Biochemist: The target is a thioredoxin domain-containing protein from Ignicoccus, possibly just one domain of it, and the binder is an antibody Fv.

Target: MITSYEEFEEKIKEGVSVVVFTAEWVPASKRLVEKLVEYLENFKVKVIEVDVAMAPRVMSEERVFIIPTVKVYLNGKVVITQEDTTGNVAVDAEHLRRALKEVMKRKGVPLR

Starting binder: VH: EVKLEESGGGLVQPGGSMKLSCAASGFTFSRRRMDWVRQSPEKGLEWVAEITKESRDYATNYAESVKGRFTISRDDSRSVVYLQMNNLKPEDTGIYYCTGGSFEYWGQGTTLTVSS VL: DIVLTQSPASLAVSLGQRATISCRASESVSSSLLNFMNWFQQKAGQPPKFLIYAVSYLESGVPARFSGSGSGTDFSLIIHPVEEDDTAVYFCQQYKKLPTTFGGGTKLEIK

Structure prediction before any mutation:
Amino acid sequence: MITSYEEFEEKIKEGVSVVVFTAEWVPASKRLVEKLVEYLENFKVKVIEVDVAMAPRVMSEERVFIIPTVKVYLNGKVVITQEDTTGNVAVDAEHLRRALKEVMKRKGVPLR
Amino acid sequence: EVKLEESGGGLVQPGGSMKLSCAASGFTFSRRRMDWVRQSPEKGLEWVAEITKESRDYATNYAESVKGRFTISRDDSRSVVYLQMNNLKPEDTGIYYCTGGSFEYWGQGTTLTVSS
Amino acid sequence: DIVLTQSPASLAVSLGQRATISCRASESVSSSLLNFMNWFQQKAGQPPKFLIYAVSYLESGVPARFSGSGSGTDFSLIIHPVEEDDTAVYFCQQYKKLPTTFGGGTKLEIK
């Protein structure tokens, strides 16, 4: 479980990281992590959960104000932010998957 | 052990300029947001400026009271953040703190006095 | 800008008793049941020290006699039991909106 910003930065510094900001009192945010692991299992990406109660400094530094928020990092630099989730985790995960494919195609980054 | 050390404060006349420096050590400086916060008896703690990090394209933001007069910058190779202050006013008087990592780390402060 | 109003401006509390410090925001600093309010302690001649983040989470090394609560616009810092080392000025800080803003401070003295 990530608890410091230093730990977070180390985890996202290389490759494609799909980070889900979650909270125990927003159960759909926890289920979105599971759904993204499932929907992205064939991609060369890391799905990373940041529970904001456990890592509030990451939430503050990354300016996360809505739970869930999904941020995609490419070599430590944020390239996608999804804050407008529907609460339907299958729909939300599919939207993220499509955005991920489109953005990485434009950047020339393979996902397999 | 994290350390932030401000320098560059002093006495300056209204309309003058001053540049503050803040040397950082003990954390990965290039990956953390840096801020300047000032403190005075009249206004208490007042956020002045921020500069983000490489992953956020080094974006800057300023308090309205200093916008256009102050410039925050950073040199990641030297682990230093700067505050260039121009057209100084008496209301800019205070202790200037360098702070990092979303206010996790604070320096001891450097005093700026803007007076005739 | 979100204005934070702390009360009281100062208080004196007997050793071992309870101190309660209030912070009211001019608009909600909550979203999705998250509260974007921190507390800082500043002892004389020192910079502010991070005390509580996100309303109720203690910074590492902060004694359990410090606690925080609240949501929306109304927040409290509670110190119980008060010890001599707690003499300081306490500030609330909101970080929901830029510019981040601080309360005017509450001075705590031990009788």
């Amino acid at each position: 479980m990530i608890t410091s910003y230093e730990e977070f930065e180390e985890k996202i510094k290389e490759g494609v990281s799909v980070v889900v900001f979650t909270a125990e009192w927003v159960p759909a945010s926890k289920r979105l992590v599971e759904k993204l692991v499932e929907y992205l299992e064939n991609f060369k990406v890391k799905v990373i959960e940041v529970d904001v109660a456990m890592a509030p400094r990451v939430m503050s530094e990354e300016r996360v104000f809505i739970i869930p928020t999904v941020k995609v990092y490419l070599n430590g630099k944020v390239v996608i932010t999804q804050e407008d989730t529907t609460g339907n985790v299958a729909v939300d995960a599919e939207h993220l998957r499509r955005a991920l494919k489109e953005v990485m195609k434009r950047k020339g980054v393979p996902l397999r | 052990e994290v350390k932030l050390e401000e320098s560059g404060g002093g006495l300056v006349q209204p309309g003058g300029s001053m540049k503050l420096s803040c040397a950082a050590s003990g954390f990965t400086f290039s990956r953390r947001r840096m801020d300047w916060v000032r403190q005075s008896p009249e206004k208490g703690l007042e956020w002045v400026a921020e500069i983000t990090k490489e992953s956020r394209d080094y974006a800057t933001n300023y308090a309205e009271s200093v916008k256009g007069r102050f410039t925050i910058s950073r040199d990641d190779s030297r682990s230093v953040v700067y505050l260039q202050m121009n057209n100084l006013k008496p209301e800019d008087t205070g202790i200037y703190y360098c702070t990092g990592g979303s206010f996790e780390y604070w320096g001891q402060g450097t005093t700026l006095t803007v007076s005739s | 800008d979100i204005v934070l109003t702390q009360s009281p401006a100062s208080l004196a509390v007997s050793l071992g008793q309870r101190a309660t410090i209030s912070c009211r925001a001019s608009e909600s600093v909550s979203s999705s049941l998250l509260n974007f309010m921190n507390w800082f302690q500043q002892k004389a001649g020192q910079p502010p020290k991070f005390l509580i983040y996100a309303v109720s989470y203690l910074e590492s090394g902060v004694p359990a006699r410090f606690s925080g609560s609240g949501s929306g616009t109304d927040f409290s810092l509670i110190i119980h039991p008060v010890e001599e080392d707690d003499t300081a000025v306490y500030f609330c800080q909101q970080y929901k909106k830029l510019p981040t803003t601080f309360g005017g401070g509450t001075k705590l003295e031990i009788k």

What does the site look like?

Structural biologist: It combines acidic helical residues, including E61 and E62, basic R57, R63, K71 and K77, and hydrophobic loop residues W25, F65 and I67. Binder residues carry VH or VL, unlabelled ones are the target's, and numbering is sequential along each chain. All structures and binding outcomes here are computed predictions, not measurements. Each mutant is compared with the parent, the best design so far.

Biochemist: Would I regret ordering VH R31->K with VL S32->N?

Structural biologist: Not really; predicted binding is about unchanged. The lysine still rests against E9 but lacks arginine's salt bridge to E10, and VL 32 loses its backbone hydrogen bond to W25.

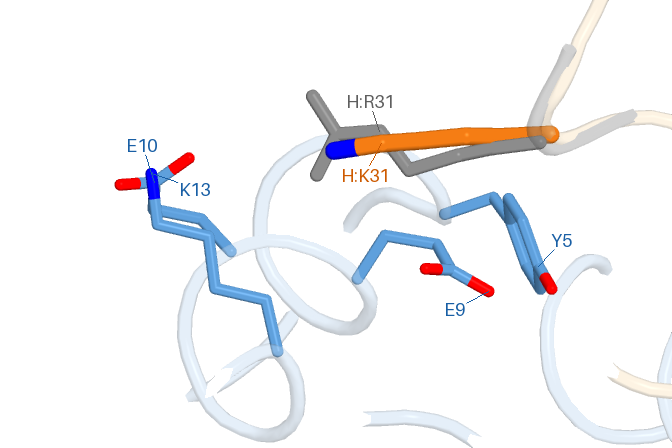
VH R31->K near Y5, E9 and E10, with the old side chain gray, the new orange and target residues blue. Dashes in these pictures mark polar contacts in a single prediction; only those that persist from model to model count as bonds in the text.

Biochemist: Is VL E59->D a gain or a loss?

Structural biologist: A wash, by the prediction. The shorter acid still pairs with R57.

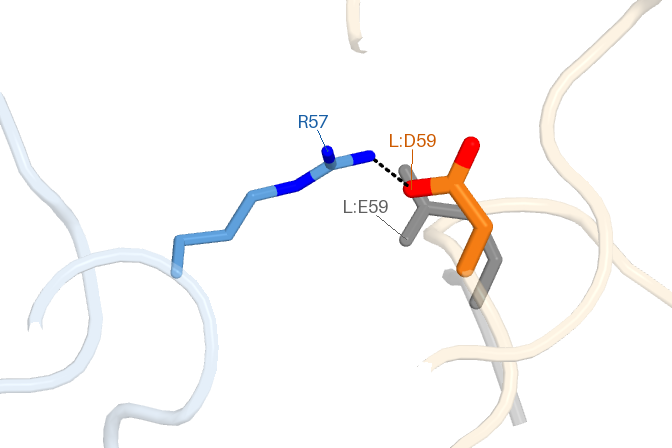
VL E59->D beside R57.

Biochemist: With VH R31->K and VL L33->G as the only differences, would binding stay the same?

Structural biologist: No, it is predicted to increase, making this the parent. VH K31 trades the E10 salt bridge for a backbone hydrogen bond to Y5, while VL G33 mostly gives up contact with W25. Glycine may let CDR-L1 settle better, but neither change is tested alone.

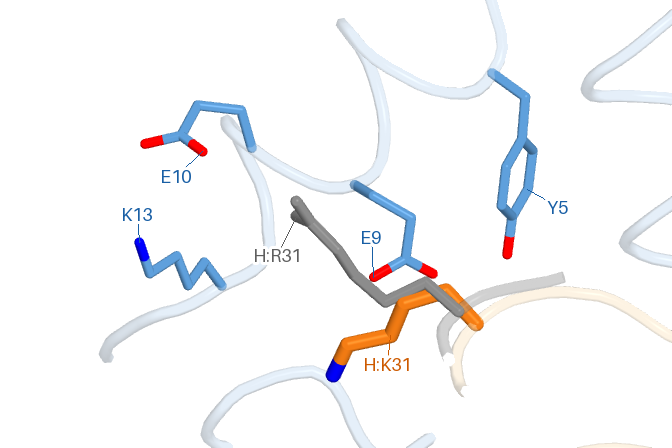
VH R31->K near Y5, E9 and E10.

Biochemist: Is the effect of VH R33->N with VL K96->L positive, negative or null?

Structural biologist: Null for predicted affinity. Asparagine removes a positive charge beside R63 and hydrogen-bonds to the E61 backbone, and leucine meets F65. However, VH K53 loses its E61 salt bridge, perhaps offsetting that.

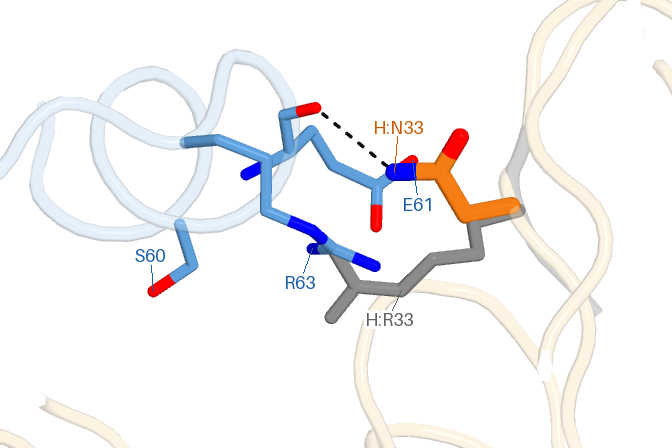
VH R33->N near E61 and R63.

Biochemist: Are VH E104->R, VL E59->A and VL K96->L together likely to hurt?

Structural biologist: Yes, modelled binding weakens. Both salt bridges to R57 disappear, and an arginine now faces that positive charge, which probably outweighs leucine's contact with F65.

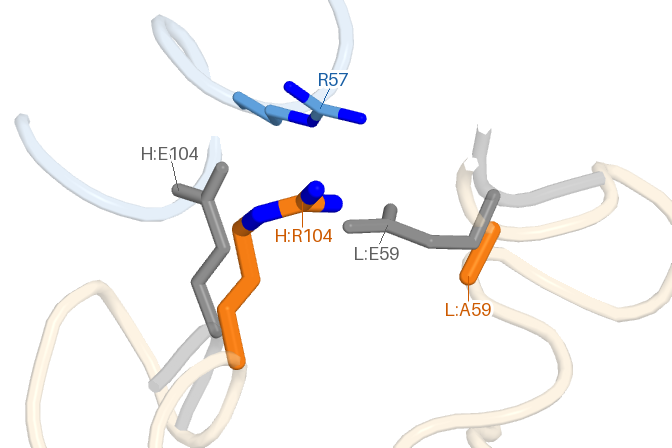
VH E104->R and VL E59->A around R57.

Biochemist: Is VH S55->A an order I'd regret?

Structural biologist: Not really; computed binding holds. Serine lies against K77, whereas alanine only grazes it and its neighbours, so that contact seems dispensable.

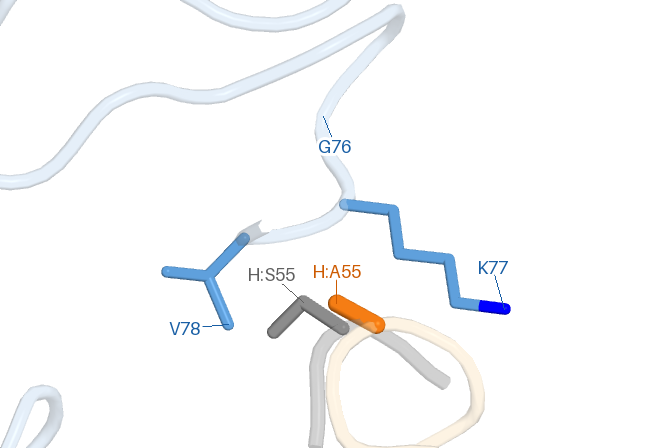
VH S55->A near G76, K77 and V78.

Biochemist: Do VH R33->E, VH R56->T and VL G33->N add up to a gain or a loss?

Structural biologist: A predicted loss. Glutamate pairs with R63 and asparagine contacts W25, but threonine drops the hydrogen bond to the E62 backbone. VH K53 and VH S102 also lose bonds to E61, plausibly costing more than the new pair supplies.

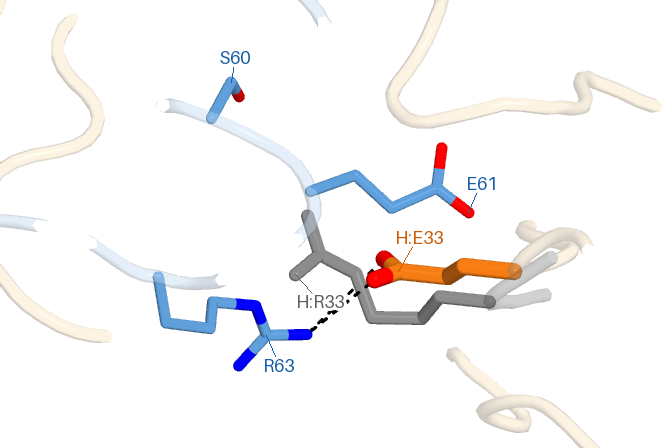
VH R33->E near E61 and R63.

Biochemist: Would binding hold steady with VH R32->K, VH R33->N and VH S55->A?

Structural biologist: No, it is expected to decrease. Lysine keeps the Y5 contact but loses arginine's salt bridges to E6 and E61. The other two changes are tolerated in earlier mutants, so suspicion falls on VH 32.

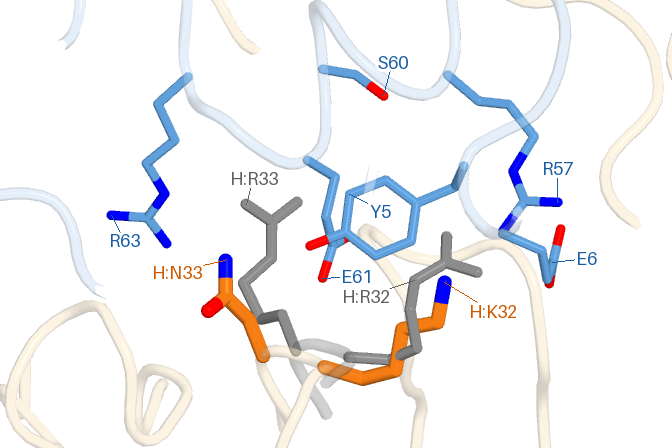
VH R32->K and VH R33->N near Y5, E6, E61 and R63.

Biochemist: Is VH S55->W positive, negative or null for affinity?

Structural biologist: Negative, as modelled. Tryptophan reaches beyond K77 to I12, E62 and G76. Added contacts don't explain a loss, though the ring may be too bulky here.

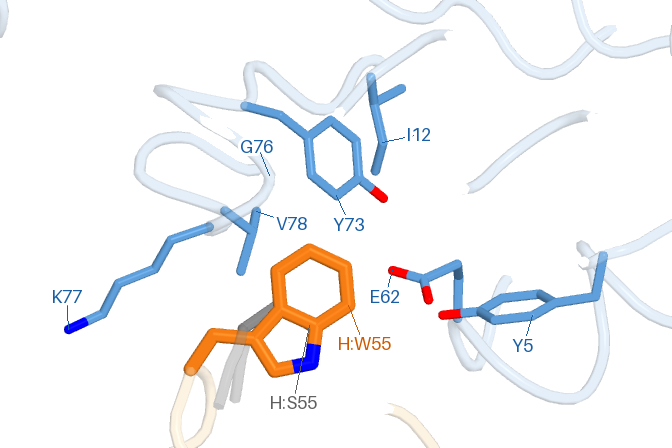
VH S55->W among I12, E62, G76 and K77.

Biochemist: Is combining VH R33->N, VH E54->D and VH R56->Y likely to hurt?

Structural biologist: No, it is predicted to help, and this becomes the parent. In CDR-H2, tyrosine replaces a positive charge near K71, keeps the bond to the E62 backbone, hydrogen-bonds to the E62 and K71 side chains, and lies against V78. Asparagine again bonds to the E61 backbone, while aspartate makes no lasting contact. Relieving repulsion plausibly helps, but the credit belongs to the set.

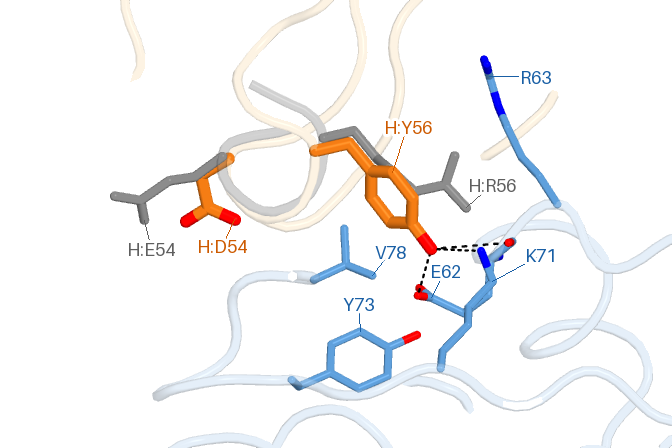
VH R56->Y and VH E54->D with E62, K71 and V78.

Biochemist: Would I regret VH N33->K, VH G101->I and VL F36->Y?

Structural biologist: Probably; predicted binding gets far worse. Lysine gives up asparagine's bonds to E61 and returns positive charge beside R63. Isoleucine adds bulk to CDR-H3 while only brushing E61. Tyrosine's new hydrogen bonds to the V64 and F65 backbone apparently cannot compensate.

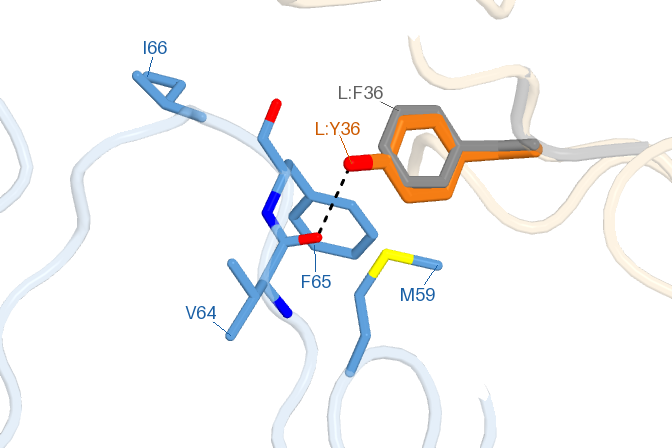
VL F36->Y near V64 and F65.

Biochemist: Gain or loss for VH Y56->F with VL F36->M?

Structural biologist: Seemingly neither, in the prediction. Phenylalanine loses tyrosine's hydrogen bonds but still contacts E62 and V78, and methionine keeps the F65 contact. The ring at VH 56 may matter more than its hydroxyl.

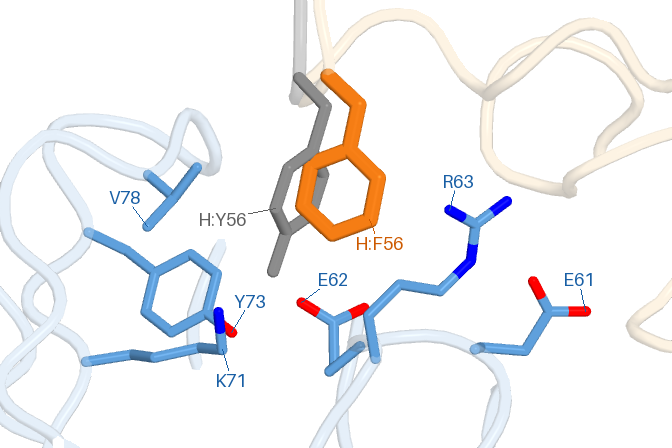
VH Y56->F near E62, K71 and V78.

Biochemist: If only VH G101->Y and VL G33->A differed from the parent, would binding remain the same?

Structural biologist: No, computed binding falls sharply. Tyrosine hydrogen-bonds to E6 and alanine meets W25, but VH R32, VH N33 and VH K53 each lose an interaction with E61. A large residue replacing glycine probably disrupts that network.

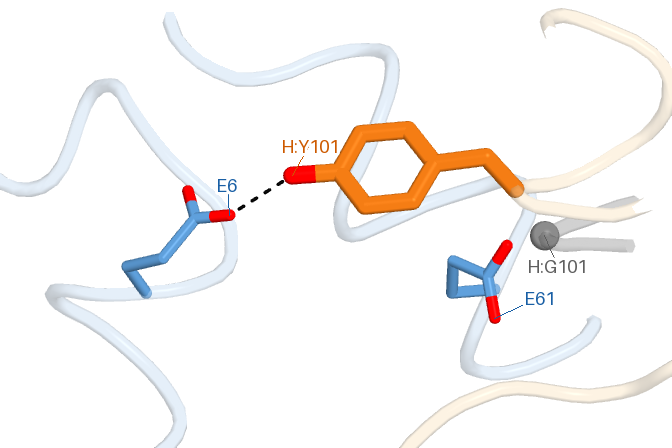
VH G101->Y near E6 and E61.

Biochemist: Which way does affinity move, if at all, with VH T52->E and VL G33->L?

Structural biologist: The predicted effect is strongly negative. Where the parent only skims the target, glutamate forms a salt bridge with R63 and leucine restores packing against W25. These contacts don't explain the drop.

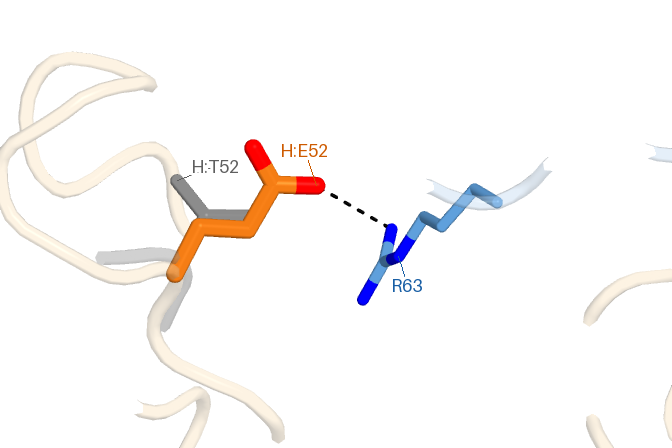
VH T52->E beside R63.

Biochemist: Would VL L34->F, VL F36->L and VL A54->V harm the interaction?

Structural biologist: No, it is expected to stay about the same. VL 34 keeps W25, M59 and I67 while exchanging V52 for F65, VL 36 still meets F65, and valine just reaches M59. This patch seems to accept different hydrophobic shapes.

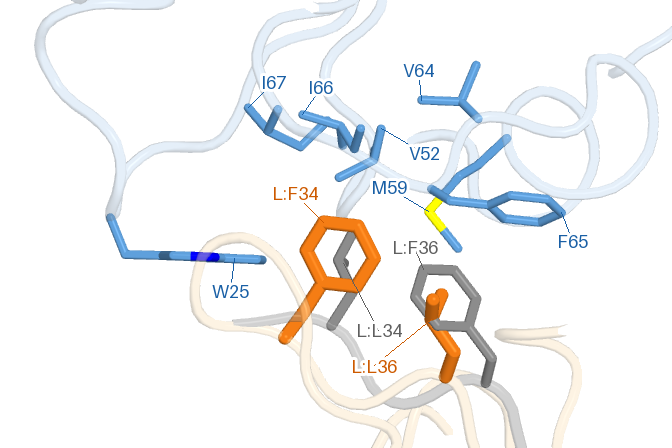
VL L34->F and VL F36->L near W25, M59, F65 and I67.

Biochemist: Would I regret ordering VH S102->T?

Structural biologist: No, it improves predicted binding and is kept. Threonine retains the backbone hydrogen bond to E61 but loses serine's side-chain bond. Meanwhile VH N33 gains a hydrogen bond to E61, and VH R32 regains a salt bridge to E6, so the benefit may be indirect.

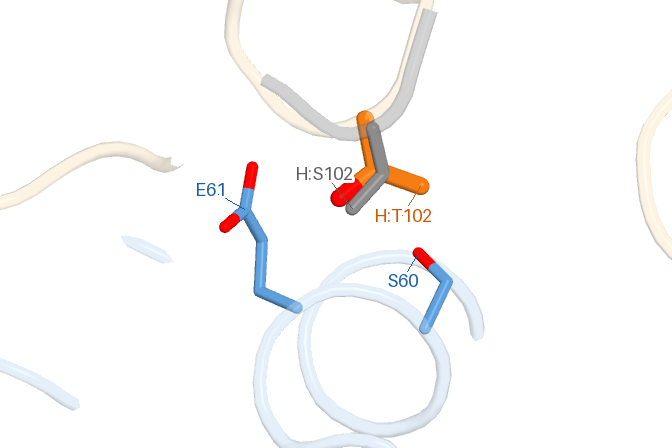
VH S102->T near S60 and E61.

Biochemist: Which design is best overall?

Structural biologist: That mutant, which is predicted to bind far better than the start, with a confidently modelled interface. It carries VH R31->K, VH R33->N, VH E54->D, VH R56->Y, VH S102->T and VL L33->G.

Final binder: VH: EVKLEESGGGLVQPGGSMKLSCAASGFTFSKRNMDWVRQSPEKGLEWVAEITKDSYDYATNYAESVKGRFTISRDDSRSVVYLQMNNLKPEDTGIYYCTGGTFEYWGQGTTLTVSS VL: DIVLTQSPASLAVSLGQRATISCRASESVSSSGLNFMNWFQQKAGQPPKFLIYAVSYLESGVPARFSGSGSGTDFSLIIHPVEEDDTAVYFCQQYKKLPTTFGGGTKLEIK

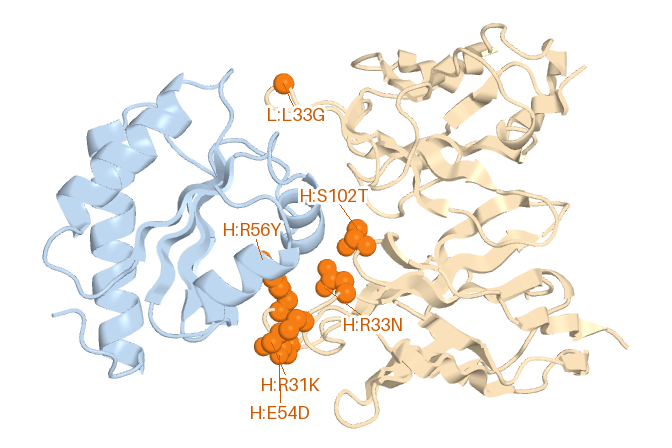
The final complex, with the target pale blue, the binder pale orange and side chains that differ from the start as orange spheres.

Biochemist: So what does this target want from a binder?

Structural biologist: The predictions favor an intact polar network around E61: salt bridges from VH R32 and VH K53, hydrogen bonds from neutral VH N33, and threonine at VH 102. They favor acids facing R57, at VH 104 and VL 59, and an uncharged aromatic at VH 56. VH E50 and VH D57 pair with R63 and K77, though neither is varied. Hydrophobic side chains at VL 34 and VL 36 cover the W25 and F65 patch, with glycine nearby at VL 33.

They disfavor tryptophan at VH 55 and, judging from combined changes, bulk at VH 101 and positive charge facing R57, R63 or K71. Both mutants that add another acid beside R63 also fare worse, so a new salt bridge is no guarantee of better predicted binding, especially if the contacts around E61 suffer.